Mutations in a minibinder designed against a bacterial phosphoglycolate phosphatase

The binder covered a helical stretch of the bacterial phosphoglycolate phosphatase, together with an adjoining strand and loops. This surface mixed small and large nonpolar side chains with charged ones. All structures and effects described here came from a structure prediction model, and real binding may differ.

Target sequence: MIRNIIFDWSGTLVDDLPAVWNATNYVLAQAERAEMTLEQFRAEFCLPFTIFYDRHTPHVPLAQLESWFHSRFRQVQDSVRELPHARQFLQFCRDRNLRTFLLSTVHRDHFAVQLALTGFQPYLDKPYVNVWDKRKKIHEILTENHLEPTETLFVGDMQHDIETAKHGGIHSCAVLTGYNTLAQLRAADPDLIVEHLGELRELLERNGLELKPRPKPLVESNGPVVTVGGLIFDAQNRVLLVRTHKWSNLWGIPGGKVKLGETCEAALRRELKEETNLDIHHIQFVLAQDCINSKEFYREAHFVLLNYTCRGPLSPAVKLNDEAREFRWVALDQALAMDVNQPTRTLLLASADTHLVVSGNAPQP

Starting binder, 68 residues: NDDDDDDELFEFLKRKAIEYLKRNKPGFELDDVIRLNKDEFVIIDKEGRFFYAQHKDGKELNLTYPER

In silico complex, binder last:
């Protein structure tokens, strides 16, 4: 039974990535190095951050790098926001009388500002900040607070967090809301990977605060999970692709699970509205795909993917929710040249031939 | 100093908050105080606990920290 949770701050409870990226690019510029795009920065980011500096700015002393970073970070940190589900998870910890600790590399002064911005102080029993290497601190935290390792969970978004948990002999949960990619997190071999803190809360509620190894599909039926996905066409016959961390940062289509008592068409309309803000029409079924423990997906799962084509409004105004990081309207042949996940590639190929295959069989609105 | 009244108010409220914490939080020993703005500051003890203080022009000083 979990009784204690140790959190990372950045990428776990708060989204500070824009501010960190801005401050790091300032440091790179001052060190006469090329600035990074956000995607390059995500790929290069690592802890302890001295590894990043040794790689990219070895000619500048650490004290100078830190001075540049903190001077810019103070200017931009007002952009730091709580992550979705973080407040609800912290409230859940408080409601269940879980002890809560923070272990973070964040500078103490910046943490004080961000604490005021988020209002998270009532939820954090004891923060340990200004820590350069979390692995050196973990045993002190466990001893000082009398935390039983078998009852203690580390929740973080980076390989360093998982390494820290292992060094302390405690349980580990990786979240996909922060800095590291799914591939990086898998390489660290955490006890659990979840999309966000909302998923962790549901798991802990369902299991009476017990952790489980990577479970069977989330549905208690132990059957395959039925999902719907839509390849949305615009007025120029371009298709909408979205890029998600859940699918290894590959391009795919919007969609999600069919709920109990919901028709597949209702699920498709609901999911696409939630994920893209688009009202769709002219829904046509294309194919069903078996997706069994795909390595592209963030966890072990058995999906039956029901794939549809559909049309968006004449003047589509895509507004992504938290599930996708980016979207693109592309011509169908251009979509086939992109780094799409395997089920999406299959759907794109099938849709290129749809009028030859679909005549006489497809439902029409 | 243009901000002398604000600095005097801050020092007064800081002292009151520290006195309250000494009386009401077992093991409290002051480490640092970080002033965020005119209305807000953070008190840090030697155990690393953070105590968030907020007021409105010296009125309604409120301290926020975990109750356990």
């Amino acid at each position: 039974m979990i009784r204690n949770i140790i959190f990372d701050w950045s990428g776990t409870l708060v989204d500070d990535l824009p501010a960190v990226w801005n401050a790091t690019n300032y440091v790179l510029a001052q060190a006469e190095r090329a600035e990074m795009t956000l995607e390059q920065f995500r790929a290069e980011f690592c802890l302890p951050f001295t590894i990043f500096y040794d790689r990219h700015t070895p000619h500048v002393p650490l004290a100078q790098l830190e001075s540049w970073f903190h001077s810019r970070f103070r200017q931009v940190q007002d952009s730091v926001r709580e992550l979705p589900h973080a407040r609800q998870f912290l409230q859940f910890c408080r409601d269940r009388n879980l002890r809560t600790f923070l272990l973070s590399t964040v500078h103490r002064d910046h943490f004080a500002v961000q604490l005021a911005l988020t209002g998270f102080q009532p939820y954090l029993d004891k923060p340990y900040v200004n820590v350069w290497d979390k692995r050196k601190k973990i045993h002190e935290i466990l001893t000082e607070n009398h935390l039983e390792p078998t009852e203690t969970l580390f929740v973080g978004d980076m390989q360093h967090d998982i390494e820290t948990a292992k060094h302390g002999g405690i349980h580990s949960c990786a979240v996909l809301t922060g800095y590291n990619t799914l591939a990086q997190l898998r390489a660290a071999d955490p006890d659990l990977i979840v999309e966000h803190l909302g998923e962790l809360r549901e798991l802990l509620e369902r299991n009476g605060l017990e952790l489980k190894p990577r479970p069977k599909p989330l549905v208690e039926s132990n059957g395959p999970v039925v999902t719907v996905g839509g390849l949305i066409f615009d007025a120029q016959n371009r298709v909408l692709l979205v890029r998600t961390h859940k699918w290894s940062n590959l391009w795919g289509i919007p969609g999600g699970k069919v709920k109990l008592g919901e028709t597949c068409e209702a699920a498709l309309r609901r999911e696409l509205k939630e994920e893209t803000n688009l009202d769709i029409h002219h829904i046509q079924f294309v194919l069903a795909q078996d997706c069994i423990n795909s390595k592209e997906f963030y966890r072990e799962a058995h999906f039956v993917l029901l794939n549809y084509t559909c049309r968006g409004p004449l003047s589509p105004a895509v507004k992504l929710n938290d599930e996708a990081r980016e979207f693109r309207w592309v011509a169908l042949d251009q979509a086939l040249a992109m780094d799409v996940n395997q089920p999406t590639r299959t759907l794109l190929l099938a849709s290129a031939d749809t009028h030859l295959v679909v005549s006489g069989n497809a439902p029409q609105p | 100093n243009d901000d002398d009244d604000d600095d005097e108010l801050f020092e007064f409220l800081k002292r009151k908050a520290i006195e309250y914490l000494k009386r009401n939080k077992p093991g409290f020993e002051l480490d640092d105080v970080i002033r965020l703005n005119k209305d807000e500051f953070v008190i840090i003890d030697k155990e690393g606990r953070f105590f968030y203080a907020q007021h409105k022009d010296g009125k309604e000083l409120n301290l926020t920290y975990p109750e356990r």

Each design was made from the best one so far, termed the parent sequence, and was compared with it.

The binder mutation Phe50Val ranked far worse than the parent sequence. On the third strand, Phe50 had rested against target residues Arg108, Phe111, Ala112, Leu115, Pro127 and Val129, with a backbone hydrogen bond to Gln121. With valine, the model could not place the binder reliably. Valine is nonpolar but probably too short to span this patch.

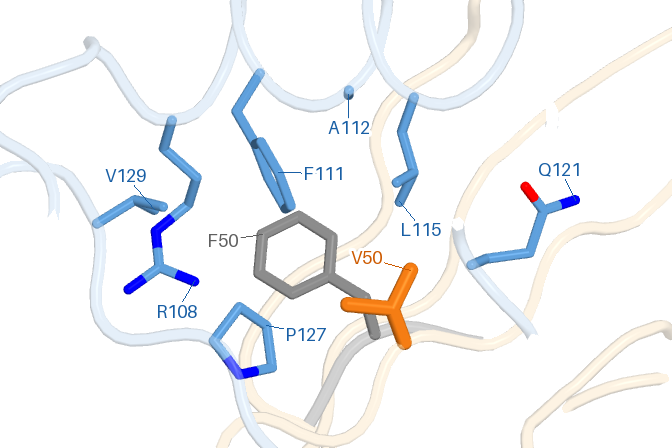
Phe50Val, with the old side chain in gray, the new one in orange and target residues, including Phe111, Leu115 and Pro127, in blue. Only one of the repeated predictions is pictured each time, with dashes for its possible hydrogen bonds; a bond that most other predictions lack is treated as absent in the text.

Combining Phe50Trp, Tyr52Asn and Arg68His had a strongly negative predicted effect. Besides the Phe50 contacts, the parent sequence had Tyr52 against the target's Ala116 and Gln121, while Arg68, in the terminal loop, hydrogen-bonded to Asn97 and the Leu98 backbone and formed a salt bridge with Asp125. The variant had no dependable binding orientation. Tryptophan may have been too bulky, but its effect could not be separated from the others.

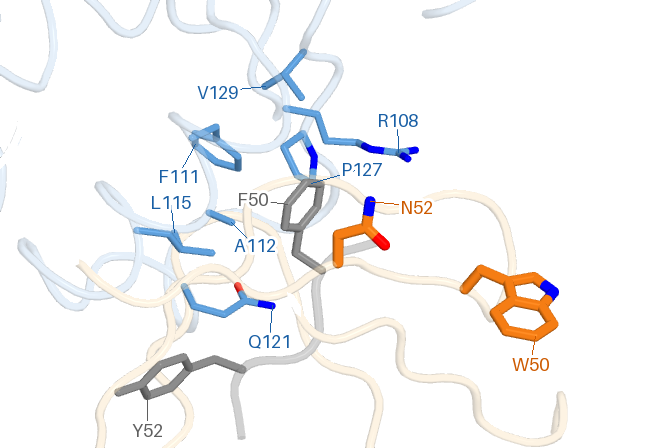
Phe50Trp and Tyr52Asn laid onto the parent's pose, near target Phe111, Leu115 and Gln121.

Phe50Asn also ranked far worse, again leaving the binder's placement uncertain. A small polar amide was presumably a poor substitute for a ring among largely nonpolar neighbors.

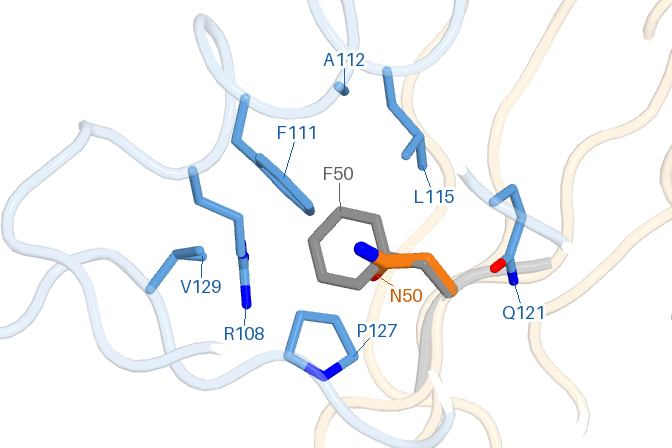
Phe50Asn laid onto the parent's pose, near target Phe111, Leu115 and Pro127.

For Tyr52Val, also on the third strand, the predicted effect was large and positive. Valine kept the contacts with the target's Ala116 and Gln121 and added Leu115, although the binder's Ile34 lost Ala112 and its Thr64 lost Pro122. A compact side chain that favors strands may have let the sheet settle closer to the helix. This design became the parent sequence.

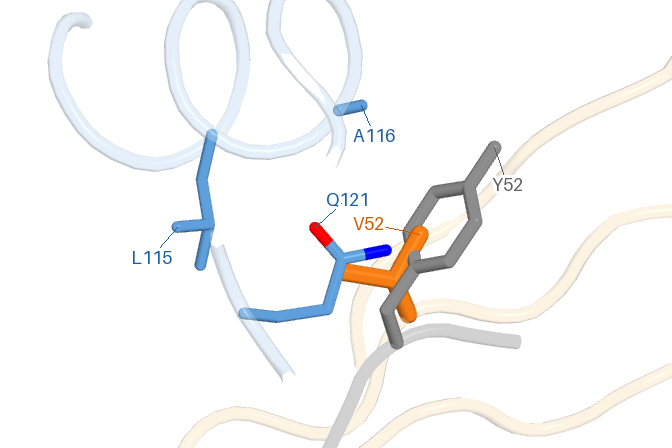
Tyr52Val beside target Leu115, Ala116 and Gln121.

The design carrying Asp31Glu, Glu40Gln and Phe51Tyr ranked better. Asp31, on the first strand, had formed a salt bridge with the target's Arg108, whereas Glu31 made no lasting contact in this model. Position 40 only grazed Ala116 before and after, and position 51 made no stable contact in either form. A backbone hydrogen bond appeared between binder Glu47 and target Lys126. These contacts did not clearly explain the gain, and no single mutation could be credited. All three were carried forward.

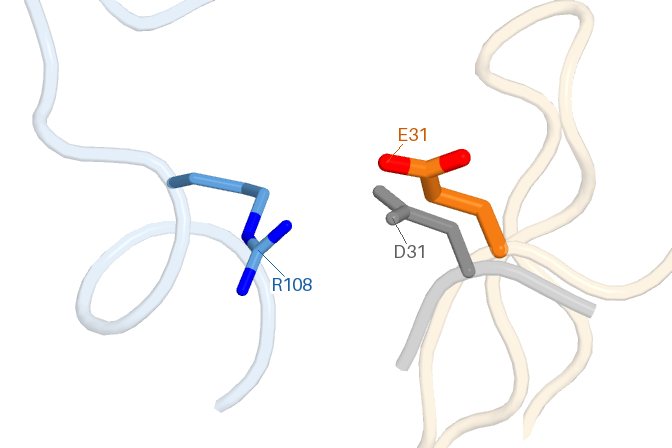
Asp31Glu and target Arg108.

Together, Leu36Ser, Val52Ser and Arg68Glu ranked far worse. Leu36 had lain against the target's Ala112 and Val113; serine kept Val113 and hydrogen-bonded to the Ala112 backbone. Ser52 hydrogen-bonded to Gln121 but gave up Leu115 and Ala116. Glu68 lost the arginine's links to Leu98 and Asp125. Among other shifts, binder Phe50 lost contact with Arg108 and Ala112. The new hydrogen bonds apparently did not make up for the lost packing and salt bridge, though each mutation's share remained unknown.

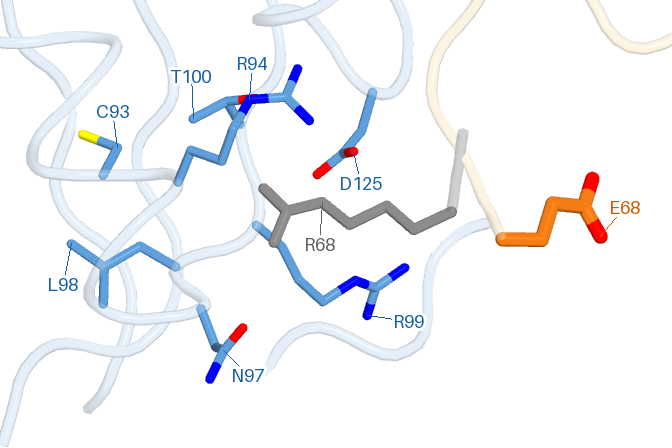
Arg68Glu near target Asn97, Leu98 and Asp125.

Ile44Tyr, on the second strand, had a negative predicted effect. Both side chains lay against the target's Arg108, so the larger ring gained no new partner. The contacts left the decline unexplained.

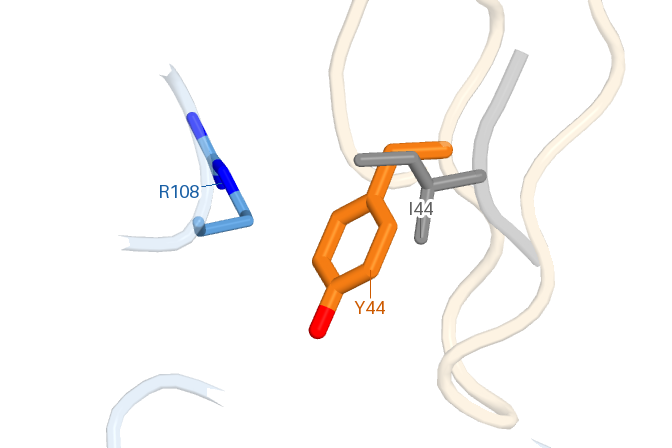
Ile44Tyr beside target Arg108.

With Ile34Glu, on the first strand, the design ranked worse. Like isoleucine, glutamate touched the target's Asp109, but it brought a negative charge close to that acidic side chain. Binder Asp32 also lost its packing against Arg108. Repulsion may have contributed, as may the loss of a branched nonpolar residue.

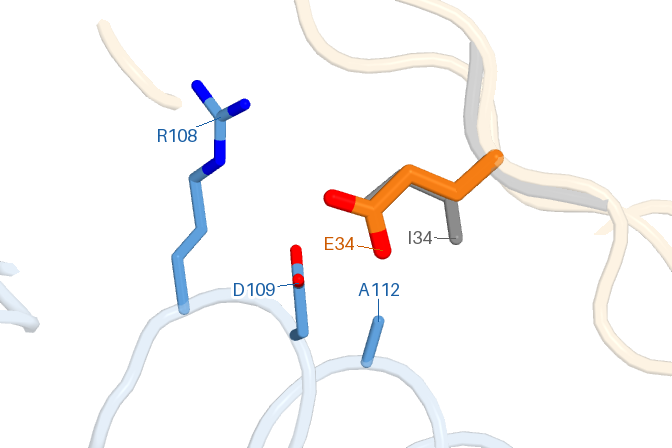
Ile34Glu near target Arg108, Asp109 and Ala112.

The predicted effect of Ile34Gln was strongly negative. Where isoleucine had met the target's Asp109, the neutral amide left the model without a trustworthy complex. Since glutamine fared worse than glutamate, charge alone could not account for this position. Both results suggested a need for isoleucine's nonpolar, strand-favoring side chain.

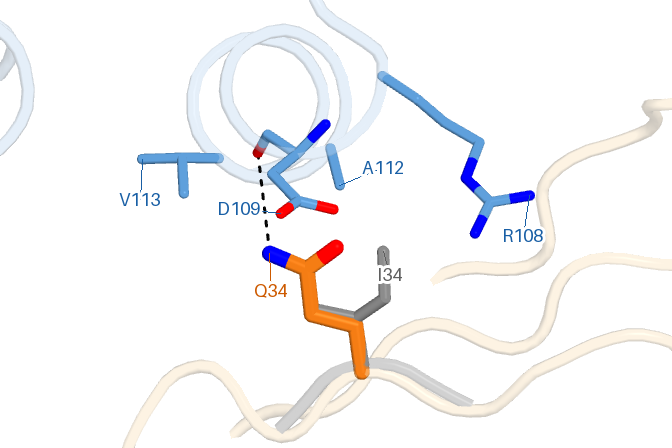
Ile34Gln near target Asp109, Ala112 and Val113.

Phe50Asp ranked far below the parent sequence. The ring that had covered the target's Phe111, Leu115 and their neighbors was gone, and no convincing arrangement was found. Despite the nearby Arg108, a short charged side chain probably suited this patch poorly.

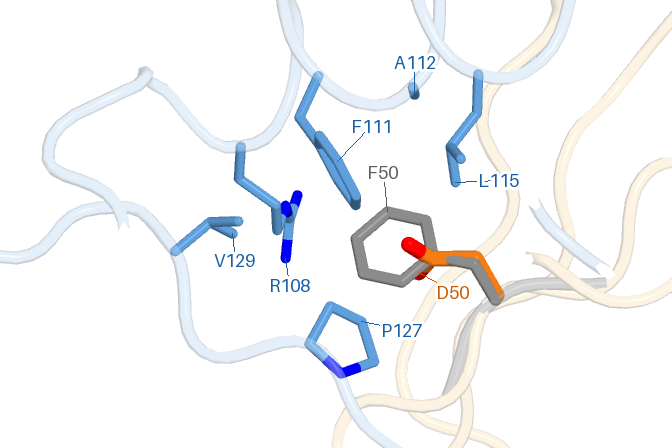
Phe50Asp laid onto the parent's pose, near target Arg108, Phe111 and Leu115.

Leu36Val, on the first strand, had a positive predicted effect. Leucine had touched the target's Ala112 and Val113, while valine met Val113, Ala116 and Leu117, farther along the helix. Binder Ile34 regained Ala112, and Gln40 hydrogen-bonded to the Ala116 backbone. Meanwhile, binder Thr64 and Pro66 lost contact with Gln121 and Pro122, respectively, and Asp32 moved near the like-charged Asp109. The shorter nonpolar side chain may have seated the sheet more snugly on the helix. This design became the parent sequence.

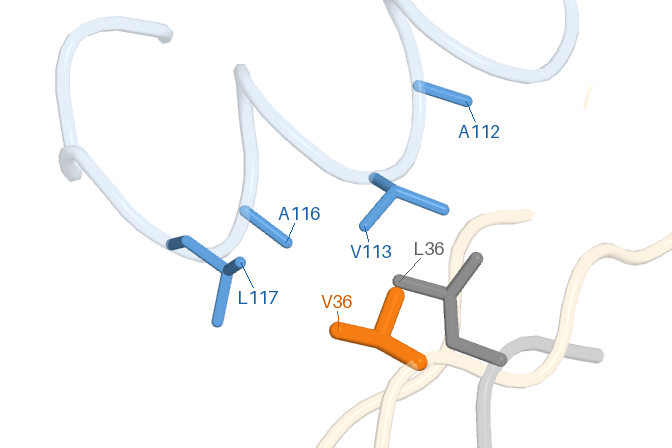
Leu36Val beside target Ala112, Val113, Ala116 and Leu117.

Arg49Asp left the ranking essentially unchanged. Arginine at this third-strand position had no regular partner on the target, whereas aspartate formed a salt bridge with Lys126. Such a pair at the rim may gain little over contact with water. The mutation was not retained.

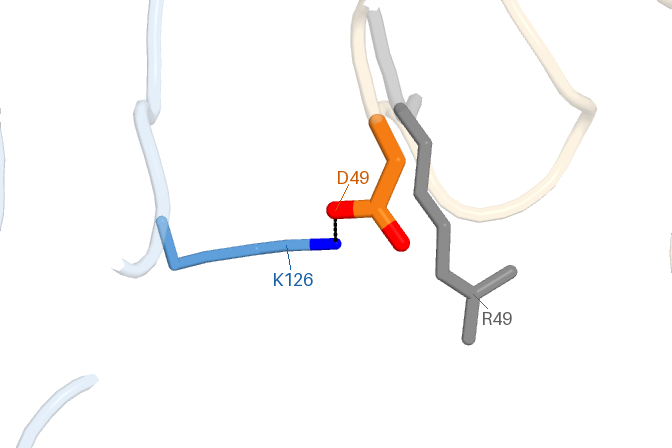
Arg49Asp and target Lys126.

Asp32Pro ranked far worse. Proline still touched the target's Arg108 and removed the like-charge pairing with Asp109, but it could not keep the salt bridge to Arg108. Lacking a backbone amide hydrogen, it may also have disturbed the first strand.

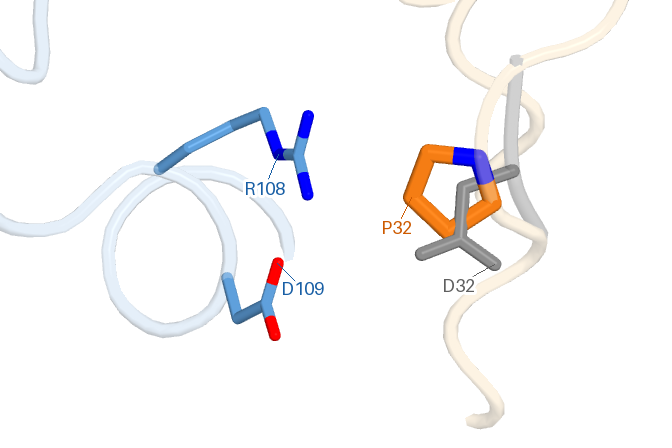
Asp32Pro near target Arg108 and Asp109.

The predicted effect of Asn62Asp, on the fourth strand, was neutral. Neither side chain consistently reached the target. Binder Pro66 gained contacts with Leu124 and Asp125, and Arg68 a hydrogen bond to the Leu98 backbone, without evident benefit. The parent sequence was kept.

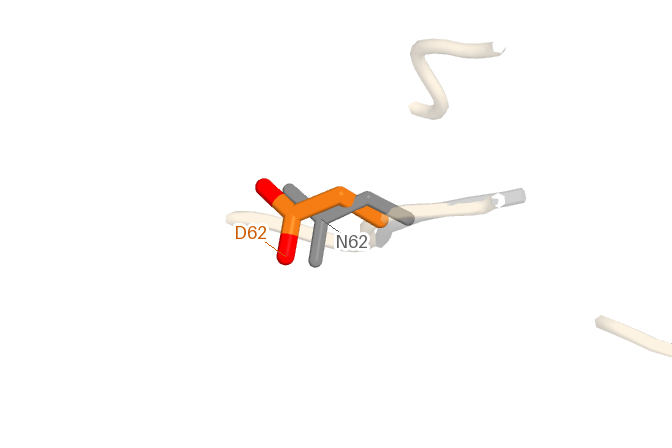
Asn62Asp, with no target residue close enough to be drawn.

The best design overall carried Asp31Glu, Leu36Val, Glu40Gln, Phe51Tyr and Tyr52Val. It ranked far better than the starting binder and had a confidently predicted interface, in which Glu31 did form a salt bridge with the target's Arg108.

Final binder: NDDDDDDELFEFLKRKAIEYLKRNKPGFELEDVIRVNKDQFVIIDKEGRFYVAQHKDGKELNLTYPER

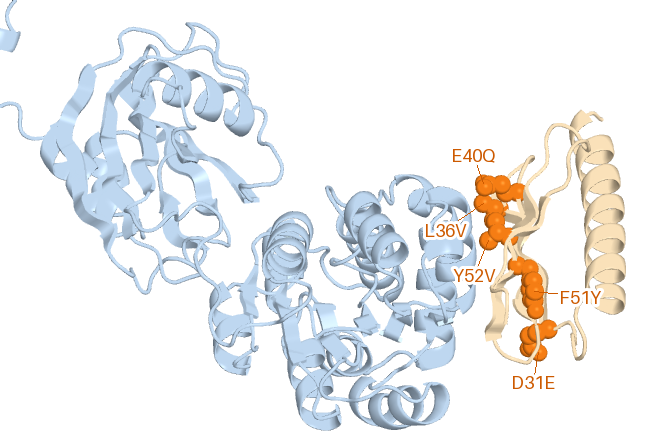
The final complex, with the target in pale blue, the binder in pale orange and side chains that differ from the start as orange spheres.

The predictions favored a binder that laid a nonpolar sheet against the target's helix. Phenylalanine at binder position 50 covered Phe111, Ala112, Leu115 and Pro127, and no tested replacement was tolerated. Compact valines were preferred at positions 36 and 52, spanning the target from Val113 to Leu117, and isoleucines at 34 and 44, beside Asp109 and Arg108. Acidic residues at 31 and 32 paired with Arg108, although only position 32 was tested alone. The predictions argued against small or polar residues at 50, polar residues at 34, tyrosine at 44 or 52 and proline at 32, while the new negative charges at positions 49 and 62 offered no advantage.